Designing a minibinder against a Nonomuraea ECF sigma factor

The starting design was an 84-residue helical minibinder directed at an RNA polymerase sigma-70 factor of the ECF subfamily from Nonomuraea.

Target sequence: MPEDDERYAALYHRHYSTVLRYAARRVGRDAAPDVAARTFTDAFRRLGQVPGERRAERVWLLGIARGQVSNEWRGLRRRQALADRLAVWRAPPADQGLDGEIVTRLAFHEALARLAGKDREALRLFYWEGLSVEEAATVAGCRAGTMATRLSRARARLREHLRTLGFQEGS

Starting binder sequence: MSLLEILEKGIRRLERFIESQKRNGSLPLDFSEFEEIARELEELFDFFLGLFLSREPSDEEEDLILRFRNLADGFIDDYESRRR

A model of the two together, with the target as the first chain:
């Protein structure tokens, strides 16, 4: 159907970068294009379910991408224990970093790695993906109240881990 | 320097960079240059978020870090759309 082809092309054009970034943050840059491709293949099969509102399109696609990321993680776990988050950008910003920036980023990523996966994902959905609590809950497949609790707990636990790693205010 | 001042400084730096890319009308960044910049933006965001989440943030501080992410994502999206 020509209308379906146009709808799909528009959906793809609007959201490909968002889905690619979502995937890259979770499975690394090398695997992200495959995850994105699988996400849009699944979206095409479900084109009749695409929400009518632009913001809801993004949430819907990220819900599909979550499933594809889970499938990719299952494969990665079987093949090797990757510090896959290491895909990895460790350079200081713009040749001249802020004092202690590299140490801060290392401690932050270590603290994130110590979180339970659901807590870490809540932070990612809210801060990196820019979703509201309700949108993040939709992507994660839980209720908004549950997501709000995860976010509150994730923030508190992250602070505890940062303190344990020697992260200090005003350094 | 307060966290708020650090965030505002980071945002102004990013805004100036984005404006320079638009104003110059120059050839698009090559892929290697783009990848380097995208990597730096992600690292800078992670740095700010780490500072931000190490304490209880004010609403203003949260708005600034989310603004930084939106600016960075917008830059990346604009580059990707021109490449295609």
């Amino acid at each position: 159907m020509p209308e379906d082809d146009e709808r799909y092309a528009a959906l793809y054009h609007r959201h490909y970068s968002t889905v690619l970034r979502y995937a890259a943050r979770r499975v690394g840059r090398d695997a992200a294009p495959d995850v994105a491709a699988r996400t849009f293949t699944d979206a095409f099969r479900r084109l009749g379910q695409v929400p009518g509102e632009r913001r809801a399109e993004r949430v819907w696609l990220l819900g599909i991408a979550r499933g594809q990321v889970s499938n990719e993680w299952r494969g990665l776990r079987r093949r090797q224990a990757l510090a896959d988050r290491l895909a990895v950008w460790r350079a200081p910003p713009a040749d001249q970093g802020l004092d202690g920036e590299i140490v801060t980023r290392l401690a932050f990523h270590e603290a994130l790695a110590r979180l339970a996966g659901k807590d870490r994902e809540a932070l990612r959905l809210f801060y990196w993906e820019g979703l509201s609590v309700e949108e993040a809950a939709t992507v994660a497949g839980c209720r908004a109240g549950t997501m709000a609790t995860r976010l509150s707990r994730a923030r508190a636990r992250l602070r505890e881990h940062l303190r344990t790693l020697g992260f200090q205010e005003g350094s | 320097m307060s966290l708020l001042e650090i965030l505002e400084k980071g945002i102004r730096r990013l805004e100036r960079f984005i404006e320079s890319q638009k104003r110059n009308g120059s050839l698009p960044l090559d892929f290697s240059e783009f990848e380097e910049i995208a990597r730096e933006l992600e690292e800078l965001f992670d740095f700010f978020l780490g500072l931000f989440l190490s304490r209880e943030p004010s609403d203003e501080e949260e708005d600034l870090i989310l603004r930084f992410r939106n600016l960075a994502d917008g830059f990346i999206d604009d580059y990707e759309s021109r490449r295609r």

All structures here were computed, and every verdict on binding was a prediction from a modeled interface, not a measurement.

The binder sat on the target through its second and third helices. On helix 2, F45, L49 and L53 covered a largely hydrophobic patch formed by target F108, Y127, W128 and L158, while binder D46 hydrogen-bonded to target H109 and W128. Acidic residues on both helices paired with target arginines. Each round mutated the best binder so far, called the reference.

Round 1. E43M+E62A removed two acids from the starting design. E43 on helix 2 had formed a salt bridge with target R105, and E62 on helix 3 had touched target F126, hydrogen-bonded to Y127 and paired with R155. Predicted affinity fell sharply. The variant could not be placed reliably on the target, plausibly because two charge pairs were lost at once.

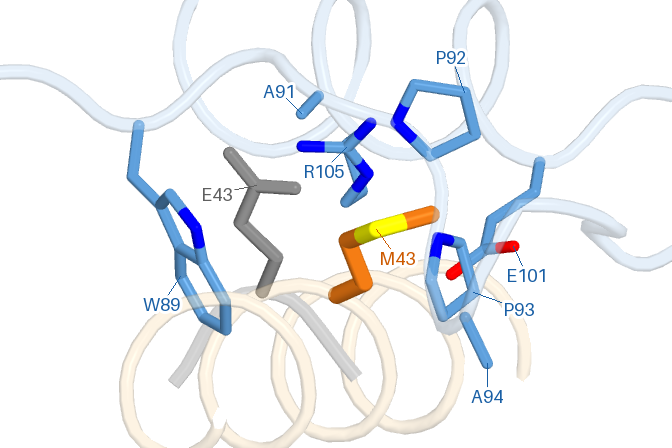
E43M near target E101 and R105, with the old side chain in gray, the new one in orange and target residues in blue. In every panel, a dashed line is a polar contact in that particular model; the description keeps to bonds found in a majority of the models.

Round 2. E42R+L51F changed helix 2, where E42 had only grazed target R29 and W89, and L51 had rested against target T104 and F167. The pair was predicted to be deleterious. No dependable binding mode emerged. Repulsion from nearby target arginines or crowding by the phenyl ring could have been responsible.

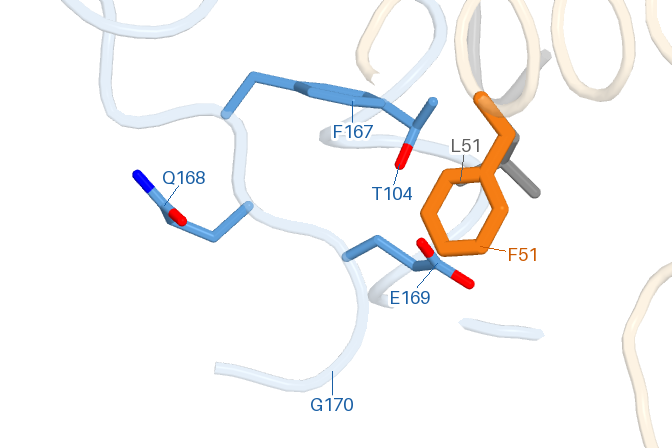
L51F with target T104, F167 and E169.

Round 3. F45Y+L53M altered two hydrophobic residues of helix 2. F45 had lain against target Y127 and W128, and L53 against target Y127, R155 and L158. The variant was far inferior by the score, and its position was uncertain. An added hydroxyl or a more flexible chain may have fitted this patch poorly.

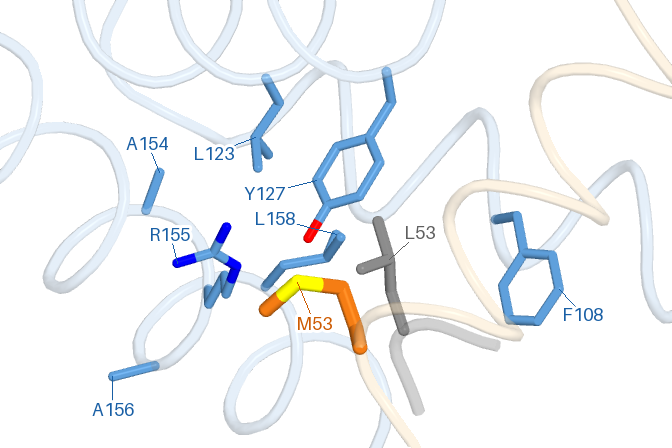
L53M among target F108, Y127, R155 and L158.

Round 4. F47Y+E80Y put a tyrosine on each interface helix. F47 had contacted target E101, T104 and R105, whereas E80 had scarcely reached target S17. Predicted affinity rose, and both mutations entered the reference. Y47 kept the same neighbors and Y80 settled against target S17 and L20, although binder E62 lost its contact with target F126. The added ring at position 80 offered a likely explanation, but neither mutation was tested alone.

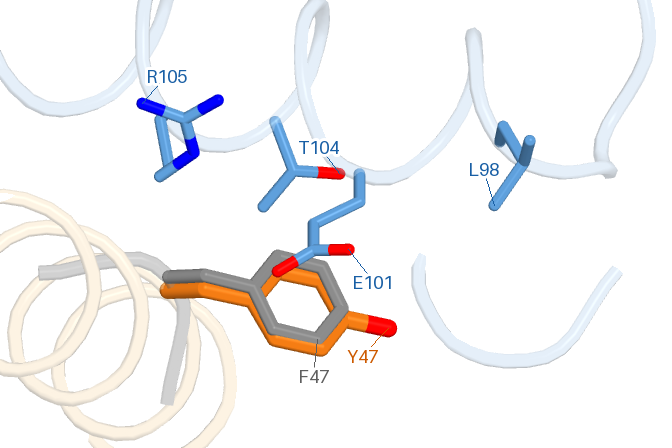
F47Y beside target E101, T104 and R105.

Round 5. E42M+Y80V replaced an acid that, in the new reference, had paired with target R25, and the ring that had covered target S17 and L20. The combination was expected to reduce affinity greatly. It yielded no trustworthy arrangement of the complex. Methionine could not form the salt bridge, and valine was probably too short to stand in for tyrosine.

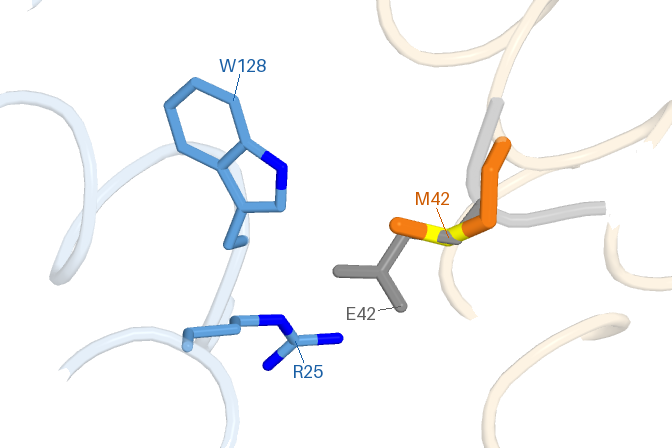
E42M with target R25 and W128.

Round 6. F52E+E62L added an acid to helix 2 and took one from helix 3. Both old residues had touched target Y127, with E62 also hydrogen-bonding to it and pairing with target R155. Predicted affinity decreased steeply, and the new contacts could not be established. A charge where a ring had been, and a hydrocarbon where polar bonds had been, may both have mismatched the surface.

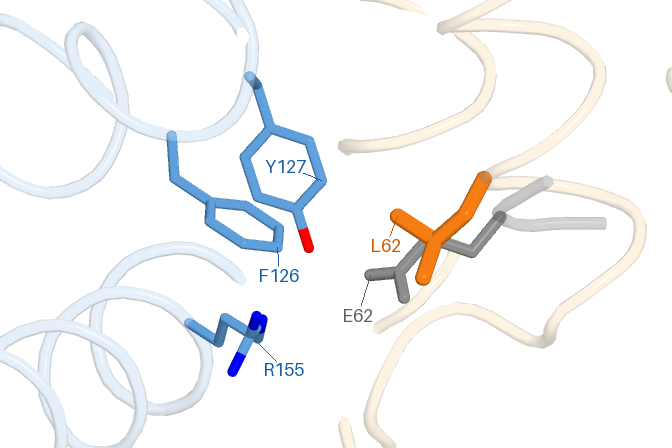
E62L near target F126, Y127 and R155.

Round 7. F45Y+D46S changed adjacent residues of helix 2. F45 had leaned on target Y127 and W128, while D46 had touched target F108 and hydrogen-bonded to H109 and W128. By the score, the variant was inferior to the reference. Y45 kept its packing and added a hydrogen bond to the backbone of target Y127, but S46 retained only the F108 contact. Losing the carboxylate's bonds probably outweighed the gain.

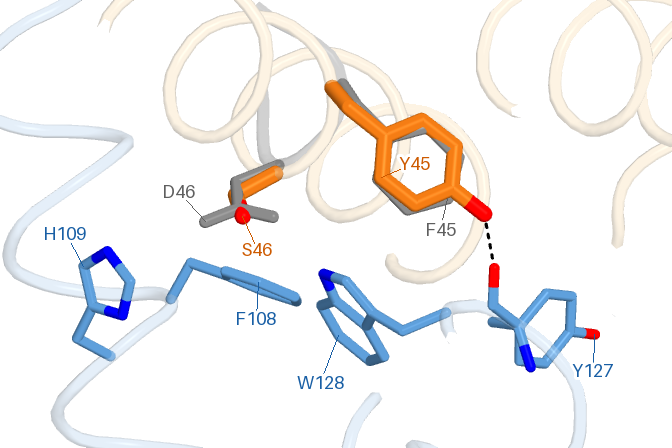
F45Y+D46S with target F108, H109, Y127 and W128.

Round 8. L53Q+L66V replaced two leucines. L53 had nestled against target Y127, R155 and L158, while L66 on helix 3 only brushed Y127 in this reference. The mutations were predicted to be strongly deleterious, and the binder's placement was unresolved. Since L53 had been more engaged, a polar amide in its hydrophobic site seemed the likelier cause.

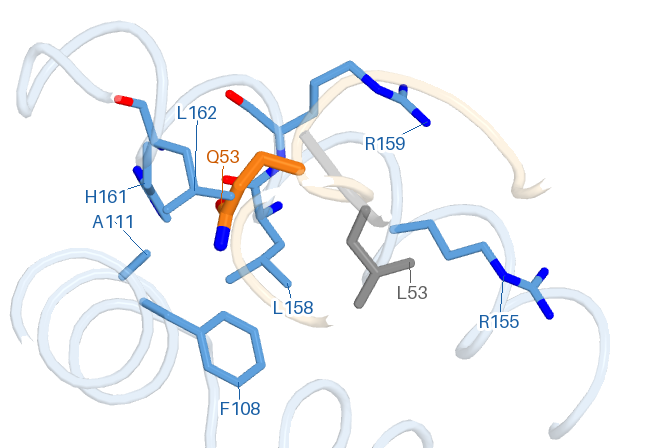
L53Q among target F108, R155, L158 and R159.

Round 9. E62D+D77E shortened one helix 3 acid and lengthened another. E62 had bonded to target Y127 and R155, and D77 had hydrogen-bonded to target S17 and paired with R21. Predicted affinity fell. D62 preserved its interactions, but E77 traded both partners for a hydrogen bond to target T18. Binder I65 and L66 gained contacts with target Y127 and F126, respectively. However, binder R55 lost a backbone hydrogen bond to target R159, and binder R69 lost its bond to the backbone of target Y127 and approached the like-charged R25. Side-chain length apparently mattered even with charge conserved.

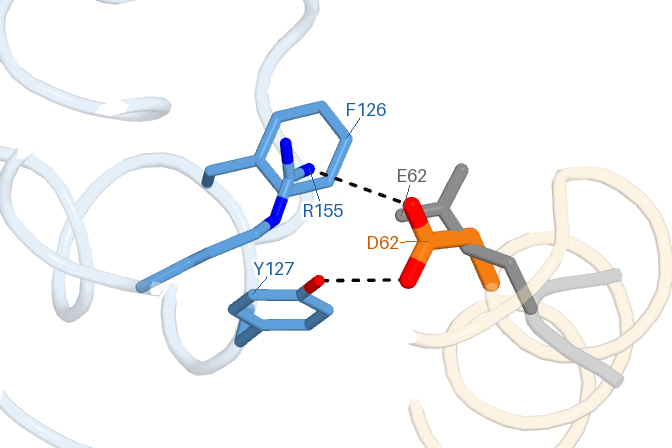
E62D beside target F126, Y127 and R155.

Round 10. D46E+S81Q lengthened two polar side chains. D46 had touched target F108 and bonded to H109 and W128, while S81, late in helix 3, had hardly met target H13. This variant was superior by the score and became the reference. E46 kept both hydrogen bonds and lay against target W89 and W128 as well as F108, and Q81 rested on target H13. Longer reach seemed to add packing without sacrificing polar bonds, though either mutation could have supplied the benefit.

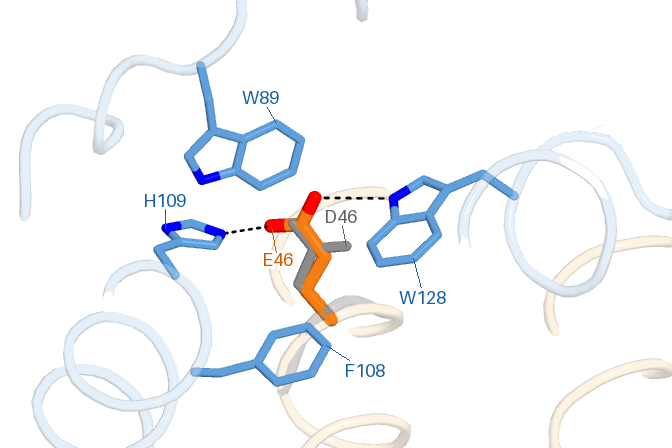
D46E with target W89, F108, H109 and W128.

Round 11. Y47R+L49W introduced a positive charge and a bulky ring into helix 2. Y47 had lain along target E101, T104 and R105, and L49 had sat among target F108, Y127 and W128. A large decrease in predicted affinity followed, with no reliable model of the contacts. Tryptophan may have overfilled the aromatic site, and arginine may have been repelled by target R105.

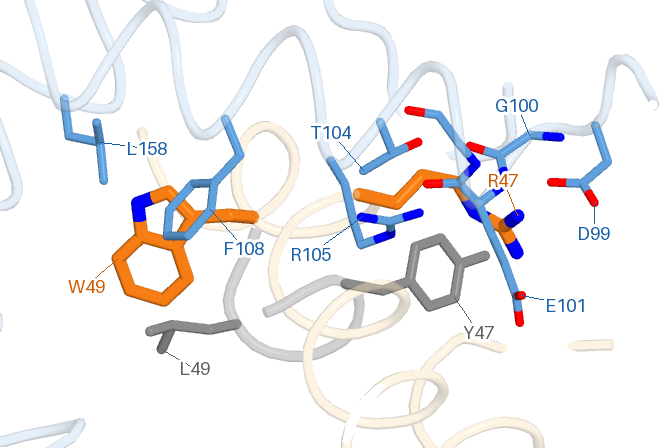
Y47R+L49W near target E101, T104, R105 and F108.

Round 12. E46Y+L51M replaced the glutamate bonded to target H109 and W128, and a leucine that by then only skimmed target T104 and F167. Predicted affinity fell substantially. Y46 touched target F108, H109 and W128 but made neither hydrogen bond, and M51 remained peripheral. Binder D73 gained a salt bridge with target R25, while binder L53 lost contact with target R155. As in round 7, the result suggested that packing at position 46 could not replace a carboxylate.

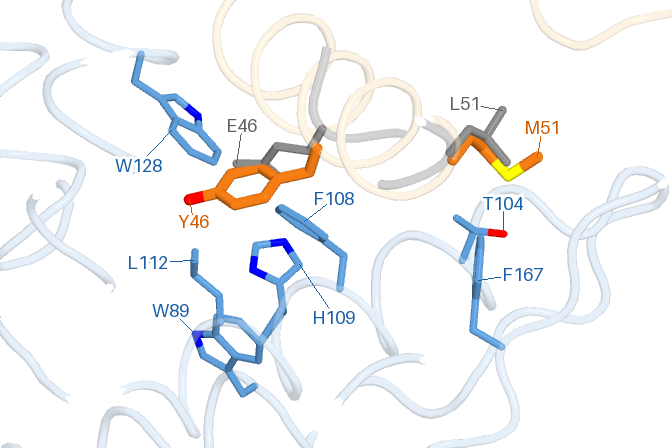
E46Y+L51M with target T104, F108, H109, W128 and F167.

Round 13. E42Y+L49N exchanged the acid paired with target R25 and the leucine lodged against target F108, Y127 and W128. Together they were expected to reduce affinity severely. The variant found no convincing position. Asparagine was probably too polar for the aromatic patch, and the missing salt bridge may have added to the cost.

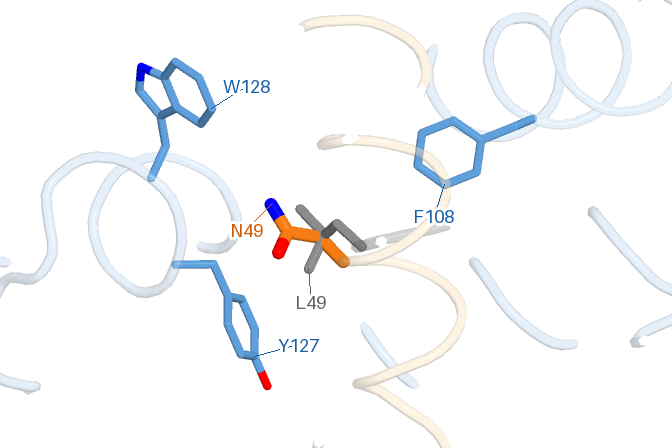
L49N among target F108, Y127 and W128.

Round 14. E43L+L49K made a charged helix 2 position hydrophobic and a hydrophobic one charged. E43 had paired with target R105, and L49 had contacted target F108, Y127 and W128. The score placed this variant far below the reference, and its binding geometry remained uncertain. Burying a lysine charge while removing a salt bridge was a plausible reason.

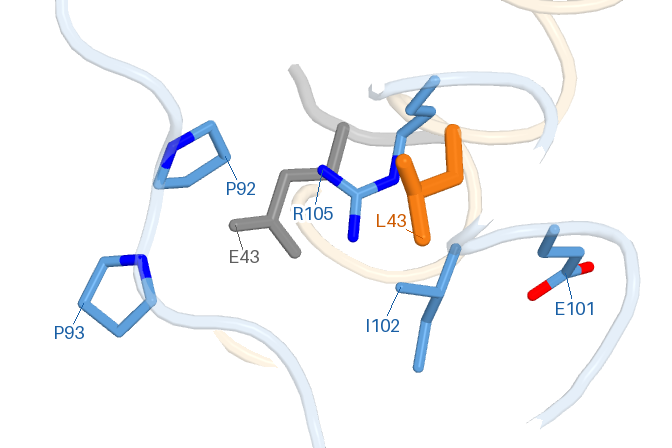
E43L near target E101, I102 and R105.

Round 15. L44V+E62A trimmed two side chains. L44 on helix 2 had made no consistent target contact, whereas E62 had bonded to target Y127 and R155. Predicted affinity decreased greatly. Neither new residue held a lasting contact, and binder Y47 lost its packing against target R105, although binder D73 gained a salt bridge with target R25. The loss of E62's bonds was the simplest explanation, but valine could also have weakened helix 2.

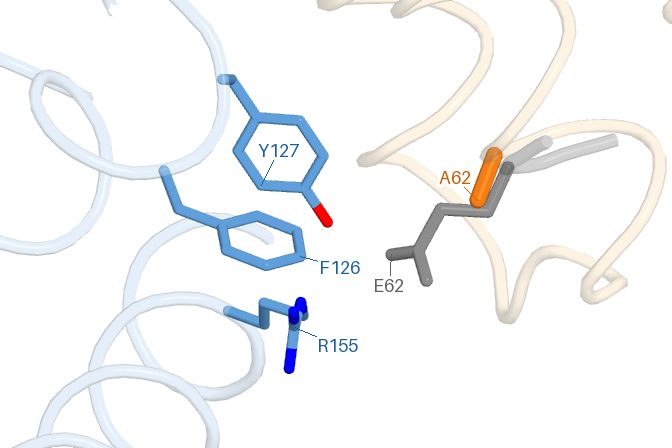
E62A with target F126, Y127 and R155.

Round 16. L53F+R84L changed helix 2 and the binder's C-terminal residue. L53 had touched target Y127, R155 and L158, with a backbone hydrogen bond to R159, while R84 had lacked a stable partner on the target. Predicted affinity rose sharply, and both mutations were kept. F53 retained the packing and extended it to target R159, though without that hydrogen bond, and L84 lay against target Y12, H13 and Y16. Binder P57 also met target R159, and binder Q81 gained a backbone hydrogen bond to target H13. Added nonpolar contact at two separate sites probably helped, in unknown proportions.

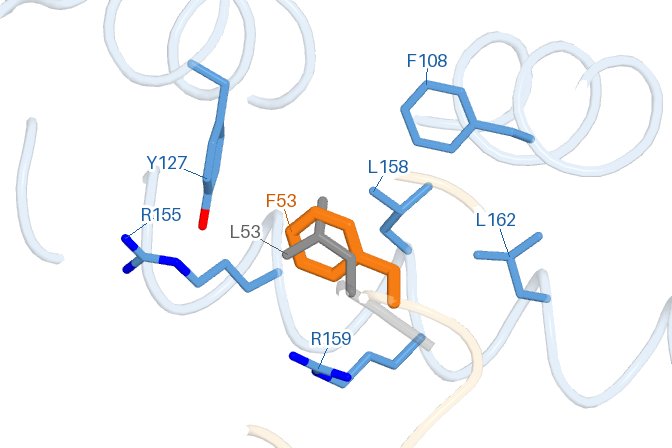
L53F among target Y127, R155, L158 and R159.

The round 16 design was the best overall. It carried D46E+F47Y+L53F+E80Y+S81Q+R84L, had a confidently modeled interface, and was far superior to the starting design by the score.

Final binder sequence: MSLLEILEKGIRRLERFIESQKRNGSLPLDFSEFEEIARELEELFEYFLGLFFSREPSDEEEDLILRFRNLADGFIDDYYQRRL

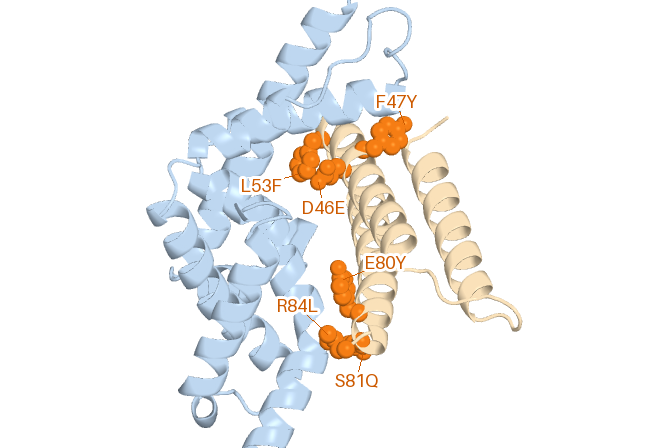
The whole final complex, with the target in pale blue, the binder in pale orange and side chains that differ from the start as orange spheres.

Because mutations always came in pairs, the preferences of single positions remained inferences. On helix 2, the predictions favored a hydrophobic center over target F108, Y127, W128 and L158, with phenylalanine at binder positions 45 and 53 and leucine at 49, flanked by an aromatic ring at 47. At the binder's C-terminal end, they favored Y80, Q81 and L84, which together covered target Y12, H13, Y16, S17 and L20.

The predictions also favored acids of suitable reach: binder E46 for target H109 and W128, E62 for target Y127 and R155, and D77 for target S17 and R21. Binder E35, E42, E43 and D73 likewise faced target arginines. Predicted affinity was lower in designs that removed an acid at binder position 42, 43, 46 or 62, put a polar or charged residue at 49, 52 or 53, or placed tryptophan at 49. Overall, the predictions favored extending the packing while preserving the carboxylates around it.